# Shaping a minibinder against a flavodoxin-like domain

The target was a flavodoxin-like domain-containing protein from Bacillota, possibly a single domain of it. Every structure here is a model, and every binding outcome a prediction drawn from it.

Target sequence: MKKVVVIYGSKYGTTEKYAKWISEELNCDLFSYKSIKKDNLLNYDTIIYGGGLYAGGVKGISILKNNFEKIKAKDIVIFTCGISDPKDMNNVNQINANINRIFDLQKNKITIFNLRGGIDYSKLTFLHKTMMKMLKKKVENIEEENLTNENREFLDTYGKKVYFMDKTEIRDIADFVKKKMNL

Starting binder: VSSPERPMRRLIRRLGRVERVDGDVYITFDDDDDKDVVFVGDSDDDDDDVIVESLFRALRLFGFF

This is the structural model for those sequences.
């Protein structure tokens, strides 16, 4: 009788879509971090938290952080959803370093999966559009010989609707959780 | 004046809050119904230039979802 929950924090819906796919594959409970109460959190043996990446953080991660002493003995899985390519280990290392600031990954057994989402500039809030416009200007100021392929991809996709989502990516997460549940 | 660092610094000053939590430095922005939290560094890294560069680095890596 092992109980699993997927909890998500999502501004633009990409992380929510991944969370829904995972909950369907596992046939488990699904909540937004805004809707789950901390008492219900304690009822689960496995907690899967998915957060959209926000400038050095994971959206809504405070639900885990604020309750960590009560849940740290449970199986905890975190997945992130961001724009950078998670096949590049430099990106993964930087993302996971930010999670390590919240949780000591050497001391606590937390499994992390890094997923890629997308961006639709037409749906960004004014604040996020403004930040991305300033980033574009910064990348444009880089000398041509110093431009990375990632810089070029950013400039080529700026202002467009770009989707990097891949439903097959959730199967690794689901398989990991099923193995932990001895299923 | 095409340098994005000055407008970004202004954005942080007008809309951000620089906070220290357990020796770490963060910037928090309110965005509609949500909060964005940006890690900057430890207490030695609260210089405005470091804060601005940290935000640009985070935007490049993470974006919004």
């Amino acid at each position: 009788m092992k109980k699993v929950v997927v909890i998500y924090g999502s501004k633009y819906g990409t992380t929510e879509k991944y969370a829904k796919w995972i909950s369907e594959e596992l046939n488990c409970d699904l909540f937004s971090y805004k809707s789950i109460k901390k008492d219900n959190l304690l009822n689960y043996d496995t907690i899967i938290y998915g957060g959209g990446l926000y400038a050095g953080g994971v959206k809504g991660i405070s639900i885990l952080k604020n309750n960590f002493e009560k849940i740290k003995a449970k199986d905890i899985v975190i997945f992130t959803c961001g724009i950078s390519d998670p096949k590049d280990m430099n990106n993964v290392n930087q993302i996971n370093a930010n999670i390590n600031r919240i949780f000591d990954l050497q001391k606590n057994k937390i499994t992390i999966f890094n997923l890629r989402g997308g961006i639709d500039y037409s749906k960004l809030t004014f604040l996020h559009k403004t930040m991305m416009k300033m980033l574009k200007k910064k990348v444009e100021n880089i000398e041509e010989e110093n431009l990375t392929n990632e810089n070029r991809e950013f400039l080529d996709t700026y202002g467009k609707k770009v989707y990097f989502m891949d439903k097959t990516e959730i199967r690794d997460i689901a398989d990991f959780v099923k193995k932990k549940m001895n299923l | 004046v095409s340098s994005p660092e000055r407008p970004m610094r202004r954005l942080i000053r007008r809309l951000g809050r620089v906070e220290r939590v357990d020796g770490d430095v963060y910037i928090t922005f309110d965005d509609d119904d949500d909060k964005d939290v940006v890690f900057v560094g430890d207490s030695d890294d609260d210089d405005d230039d470091v804060i601005v560069e940290s935000l640009f680095r985070a935007l490049r890596l993470f974006g919004f979802f």

The 65-residue binder laid its two helices against the target's helical Leu127–Lys138 stretch. Its acidic strand residues met target lysines, while its C-terminal Phe62, Phe64 and Phe65 reached toward the target's Tyr54 and Ile83.

Each design was built on and compared with the template, the best design so far. Below, mutated residues are the binder's, and the partners they touch are the target's.

## Design 1

Phe39 to Ser changed a residue resting on Arg101, and Phe64 to Val one nestled among Tyr12, Tyr54, His128, Met131 and Met132. The pair ranked worse. Ser39 only grazed Arg101, and Val64 shifted toward Gly118 and Ile119, probably too small to span the ring's old site.

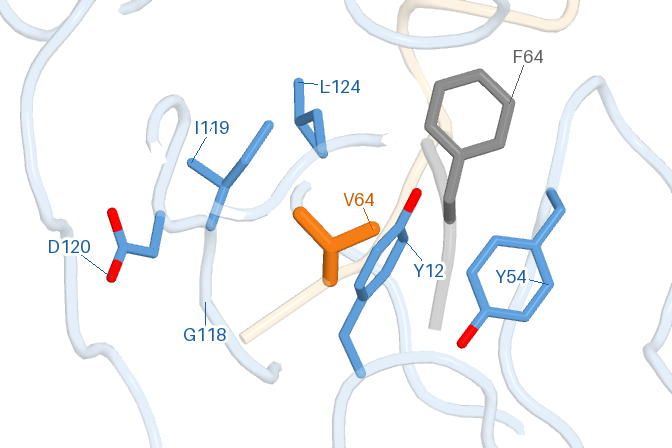
Phe64 to Val near target Tyr12, Tyr54, Gly118 and Ile119, with the old side chain (overlaid on the new pose) gray, the new orange and target residues blue. Each close-up shows one of several predicted models, with close polar atoms joined by dashes; the text counts only contacts that most of the models share.

## Design 2

The mutations were Asp34 to Glu, Asp42 to Pro, Leu61 to Arg and Phe65 to Asn. Asp34 had paired with Lys11, Lys34 and Lys59, and Asp42 was free. Leu61 had touched Ser84, Asn91 and Gln94, while Phe65 lay along Cys81–Ile83.

Predicted affinity increased, making this the template. Asn65 hydrogen-bonded to the backbone of Leu53 and Ile83, suggesting that an amide suits these exposed peptide groups. Pro42 met Arg101, Arg61 bonded to Asn91, and Glu34 kept Lys34 and Lys59, so the credit cannot be assigned.

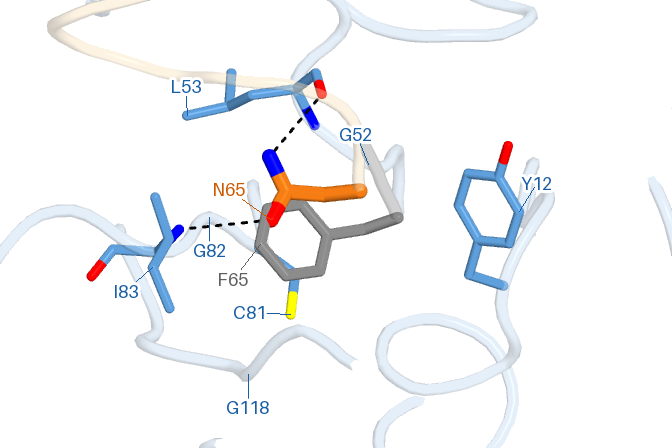
Phe65 to Asn beside target Leu53, Cys81, Gly82 and Ile83.

## Design 3

Ser3 to Ala and Lys35 to Arg lay outside the interface, whereas Val38 to Leu and Ala58 to Leu both bordered Ala55. The set was predicted to be beneficial and was carried forward. Leu38 reached Tyr54 and Met131, and Leu58 covered Ala55 and Gly56, plausibly burying surface the shorter residues had missed.

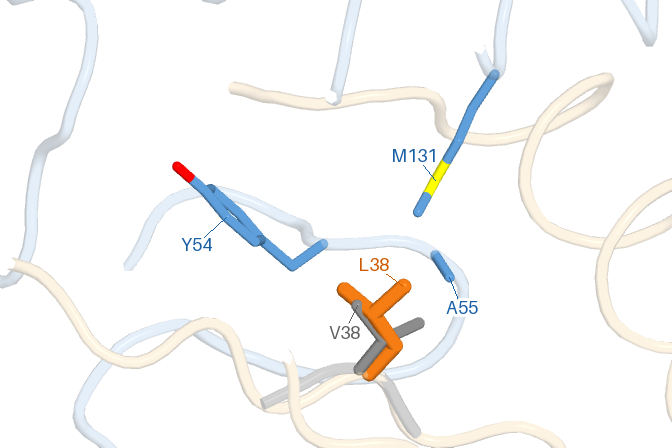
Val38 to Leu with target Tyr54, Ala55 and Met131.

## Design 4

Val1 to Met, at the free terminus, accompanied Pro4 to Ala, beside Lys137 and Lys138. Arg61 to Leu replaced Glu150's salt-bridge partner, and Asn65 to Phe the amide bonded to Leu53 and Ile83. This design ranked far worse, and no reliable binding mode emerged. Losing those polar anchors may have mattered, although the starting binder had accommodated both Leu61 and Phe65.

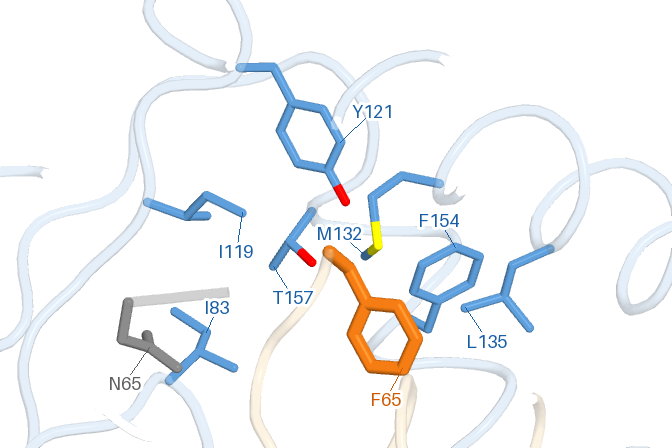
Asn65 to Phe, laid onto the template's pose, near target Ile83, Ile119, Met132 and Phe154.

## Design 5

Pro7 to Ala altered a contact with Met134, and Arg60 to Leu a residue touching Leu135, Glu150 and Asn151. The design ranked better and became the template. Ala7 still met Met134, while Leu60 gave up the Asn151 hydrogen bond and gained Phe154. Leucine probably suits this partly greasy patch, though alanine may also have regularized the first helix.

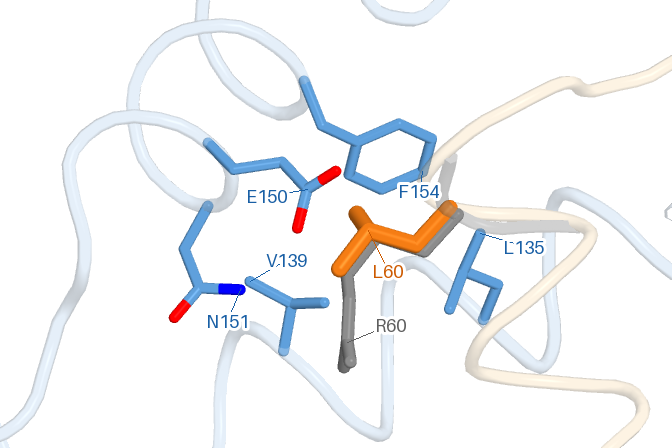
Arg60 to Leu among target Leu135, Val139, Glu150, Asn151 and Phe154.

## Design 6

This design combined Val21 to Trp, Asp31 to Asn, Phe39 to Glu and Gly63 to Ile. Val21 had brushed Lys65, Asp31 had bonded to Thr125, Phe39 had covered Gly56, Gly57 and Asn98, and Gly63 had paired with Ala55's backbone.

Predicted affinity decreased sharply. Ile63 found Ile83, Ile119 and Met132, but Trp21 found no partner, and Asn31 and Glu39 nearly disengaged. The new packing apparently could not repay the lost hydrogen bonds and aromatic cover.

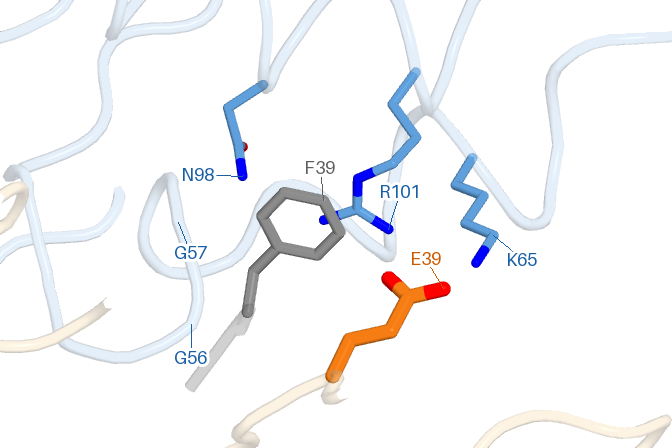
Phe39 to Glu near target Gly56, Gly57, Asn98 and Arg101.

## Design 7

Leu11 to Ala shortened a contact with Leu127, Met131 and Met134, and Arg61 to Pro removed Glu150's partner. Phe62 to Leu changed the ring among Leu53, Ala55, Ser84, Gln94 and Ile95, and Asn65 to Tyr the backbone-binding amide.

Together they were predicted to be strongly deleterious. Ala11 merely skimmed Met134, Leu62 lost Ala55, Ser84 and Gln94, and Tyr65 kept only part of the hydrogen bonding. Thinner packing probably contributed, and proline may have strained the second helix.

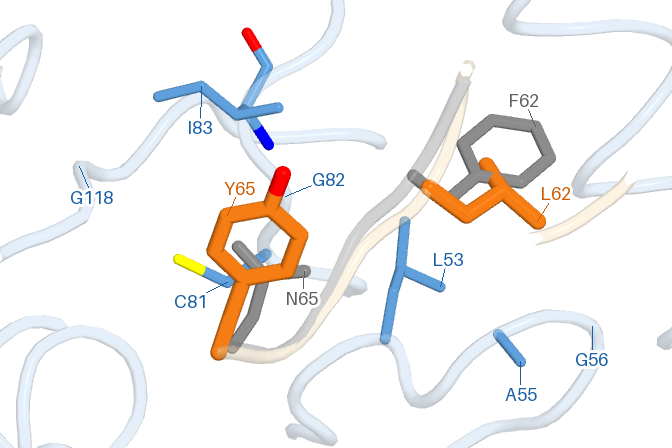
Asn65 to Tyr and Phe62 to Leu around target Leu53, Ala55, Gly82 and Ile83.

## Design 8

Ala7 to Leu, next to Met134, and Leu55 to Phe, at the edge of Ala55, joined Leu60 to Val, in the Phe154 patch, and Phe62 to His, in the Leu53–Ile95 pocket. The result ranked much worse. Leu7 kept Met134 and Phe55 gained Met131, but Val60 lost Phe154, and His62 lost Ser84 and Gln94. Smaller residues may have underfilled both sites, with histidine also adding polarity.

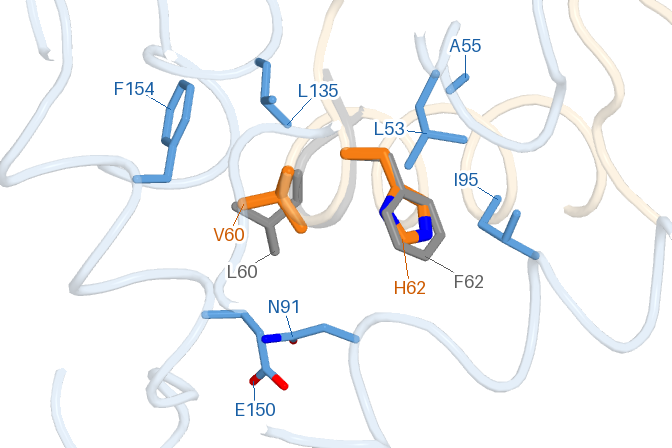
Phe62 to His and Leu60 to Val with target Leu53, Ile95, Leu135 and Phe154.

## Design 9

The mutations were Pro4 to Arg, Glu34 to Gln, Asp36 to Asn and Phe39 to Tyr. Pro4 had adjoined Lys137 and Lys138, Glu34 had paired with three lysines, Asp36 had engaged Tyr54 and His128, and Phe39 had lain over Gly56.

A large decrease in predicted affinity followed. The salt bridges at 34 and the His128 hydrogen bond vanished, and Tyr39 left the surface. Removing acids while placing arginine beside lysines was probably unfavorable against this basic face.

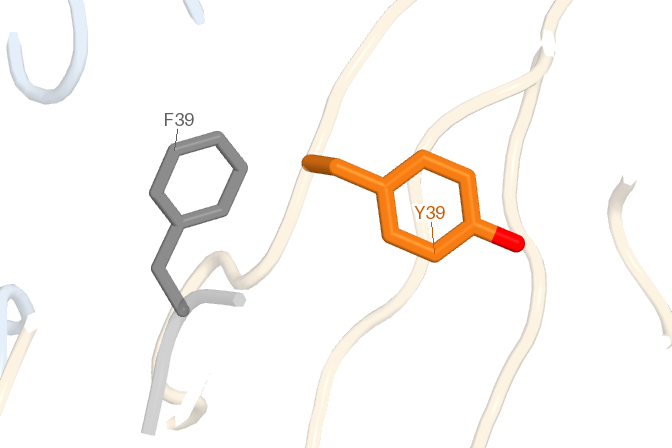
Phe39 to Tyr, with the old binder overlaid on the new pose and no target residue close enough to draw.

## Design 10

Leu58 to Arg changed the cover over Ala55 and Gly56, alongside Phe62 to Leu in the Leu53–Ile95 pocket. This combination was predicted to be deleterious. Arg58 retained only Ala55, and Leu62 slipped away from Leu53, Ser84 and Gln94, again suggesting that leucine fills the pocket less well.

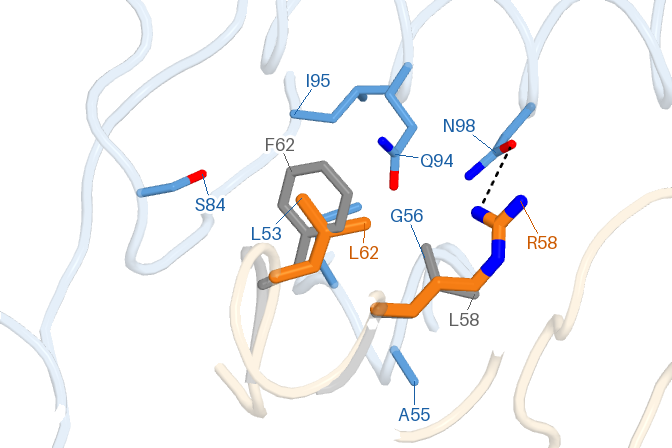
Phe62 to Leu and Leu58 to Arg near target Leu53, Ala55, Gly56 and Ile95.

## Design 11

Asp22 to Gln and Pro42 to Leu both involved neighbors of Arg101, the aspartate only marginally. Predicted affinity decreased. Gln22 made no lasting contact and Leu42 still touched Arg101, so the contacts explain little. Lost charge or backbone rigidity might be responsible.

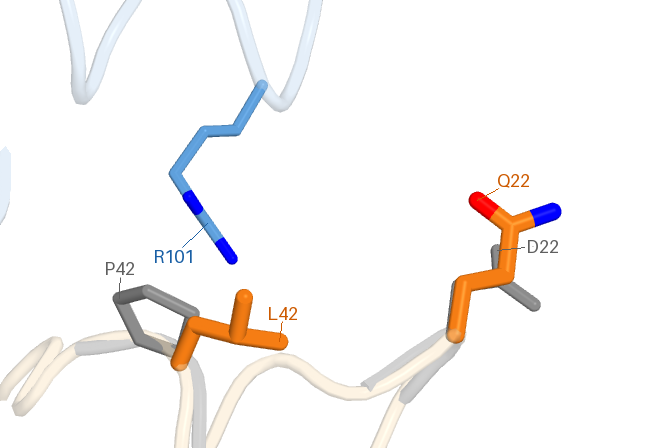
Pro42 to Leu and Asp22 to Gln around target Arg101.

## Design 12

Phe29 to Val changed a ring against Leu127 and Met131, and Asp31 to Gln the partner of Thr125. With them came Phe39 to Thr, over Gly56, and Phe62 to Tyr, beside Ile95.

The design ranked worse. Tyr62 gained a hydrogen bond to Asn91's backbone and Thr39 held Gly56, but Val29 lost Met131 and Gln31 lost Thr125. The weakened strand contacts could account for this, leaving tyrosine's own effect uncertain.

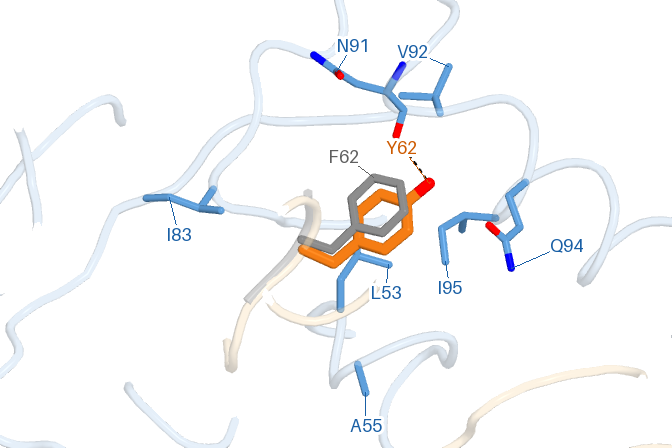
Phe62 to Tyr among target Leu53, Ala55, Asn91 and Ile95.

## Design 13

Four leucines changed: Leu11 to Val (against Leu127, Met131 and Met134), Leu38 to Ile (against Tyr54 and Met131), Leu55 to Pro (near Ala55) and Leu60 to Ile (against Phe154). The predicted effect was strongly deleterious. Ile60 kept its partners, but Val11 retained only Met134 and Ile38 traded Tyr54 for Ala55. Pro55 touched nothing and may have distorted its helix.

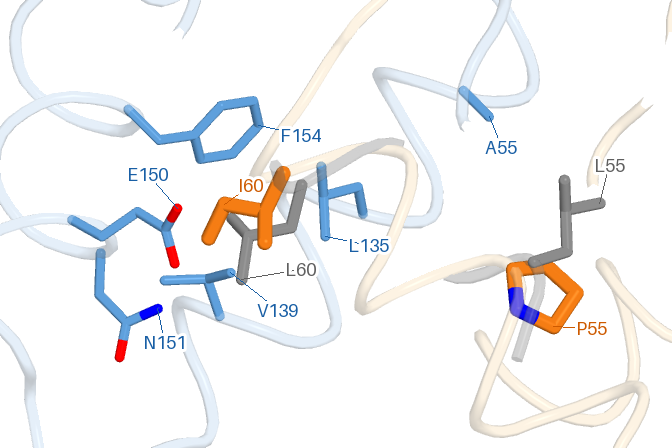
Leu60 to Ile and Leu55 to Pro with target Ala55, Leu135, Glu150 and Phe154.

## Design 14

This design carried Pro4 to Met, Phe29 to Pro, Phe56 to Ala and Leu59 to Val. Pro4 had touched Lys137 and Lys138; Phe29, Leu127 and Met131; Phe56, Met134, Leu135 and Lys138; and Leu59, Ala55 and Met132.

It ranked far below the template. Ala56 scarcely reached Leu135, while Pro29 moved to Tyr54 and Val59 to Leu135. Stripping bulk from around the target's methionines probably loosened the interface, and proline fits strands poorly.

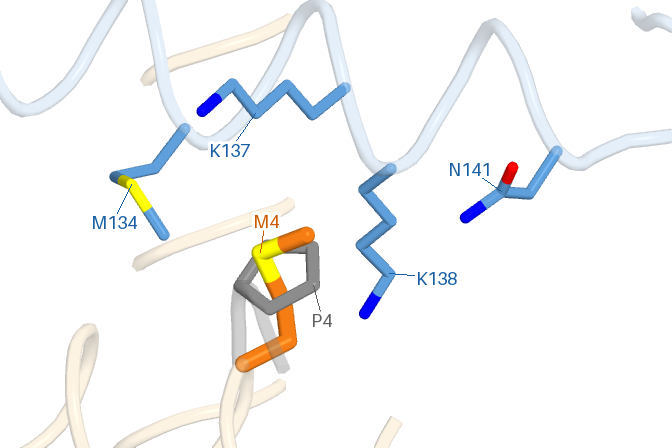
Pro4 to Met beside target Met134, Lys137, Lys138 and Asn141.

## Design 15

Pro4 to Ser, by Lys137 and Lys138, came with three central mutations: Leu38 to Val, Leu59 to Tyr and Phe64 to Tyr. Those three had shared Tyr54, Ala55, His128, Met131 and Met132.

Predicted affinity decreased greatly. Val38 withdrew, Tyr59 swapped Met132 for Met131, and Tyr64 swapped Met131 for Tyr12. The unchanged binder Asn65 also lost a bond to Leu53, hinting that the tyrosines displaced the tail.

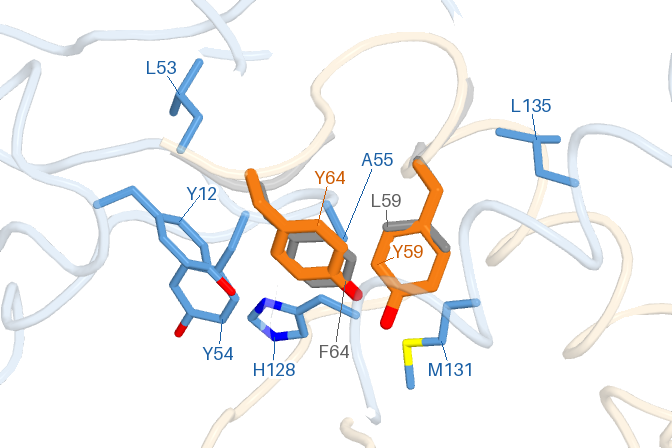
Phe64 to Tyr and Leu59 to Tyr among target Tyr12, Tyr54, His128 and Met131.

## Design 16

Leu11 to Met and Leu58 to Phe altered packing against Met131 and Gly56, respectively. Arg61 to Asn replaced Glu150's partner, and Asn65 to Asp the amide held by Leu53 and Ile83.

These mutations were predicted to be deleterious. Met11 and Phe58 broadened their contacts, but Asn61 turned to Ser84 and Gln94, and Asp65 moved to Ser10, Thr14 and Thr15. A carboxylate cannot donate hydrogen bonds as an amide does, which may explain that move.

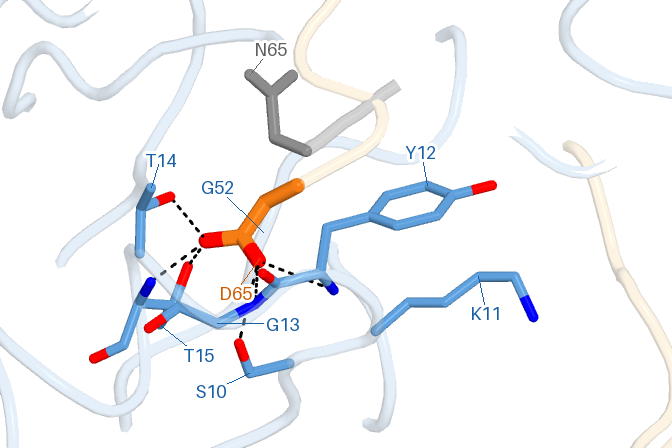
Asn65 to Asp near target Ser10, Thr14, Thr15 and Gly52.

## The best design

Design 5, carrying the mutations of designs 2 and 3 as well as its own, ranked best overall and far better than the start, with a confidently modeled interface.

Final binder: VSAPERAMRRLIRRLGRVERVDGDVYITFDDDDERDVLFVGPSDDDDDDVIVESLFRLLLRFGFN

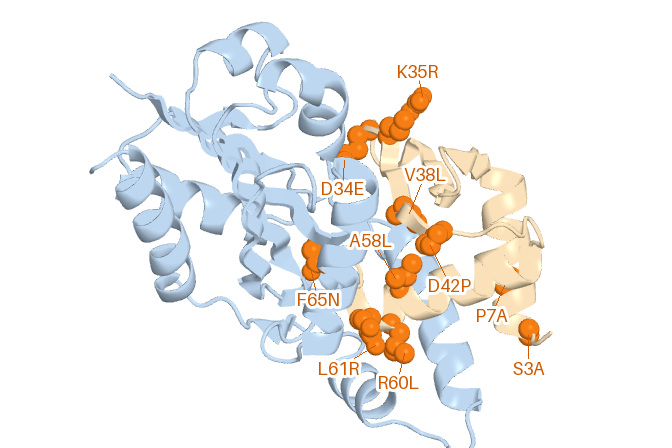
The final complex, with the target pale blue, the binder pale orange and side chains differing from the start as orange spheres.

## What the target wants

No mutation was tested alone, so these preferences are inferences. The predictions favor full-sized hydrophobes at binder positions 11, 29, 38, 56, 59 and 64, around the target's Tyr54 and methionine-rich helix. They favor binder Phe39 and Leu58 over target Gly56, Leu60 against target Phe154, and Phe62 in the target's Leu53–Ile95 pocket.

Around this core, the models prefer acids at binder positions 31, 34 and 36, Arg61 facing target Glu150, and a Gly63–Asn65 tail that hydrogen-bonds to the target's backbone. They argue against shrinking the core side chains, neutralizing those acids, crowding the center with tyrosines, or introducing proline at binder positions 29, 55 or 61.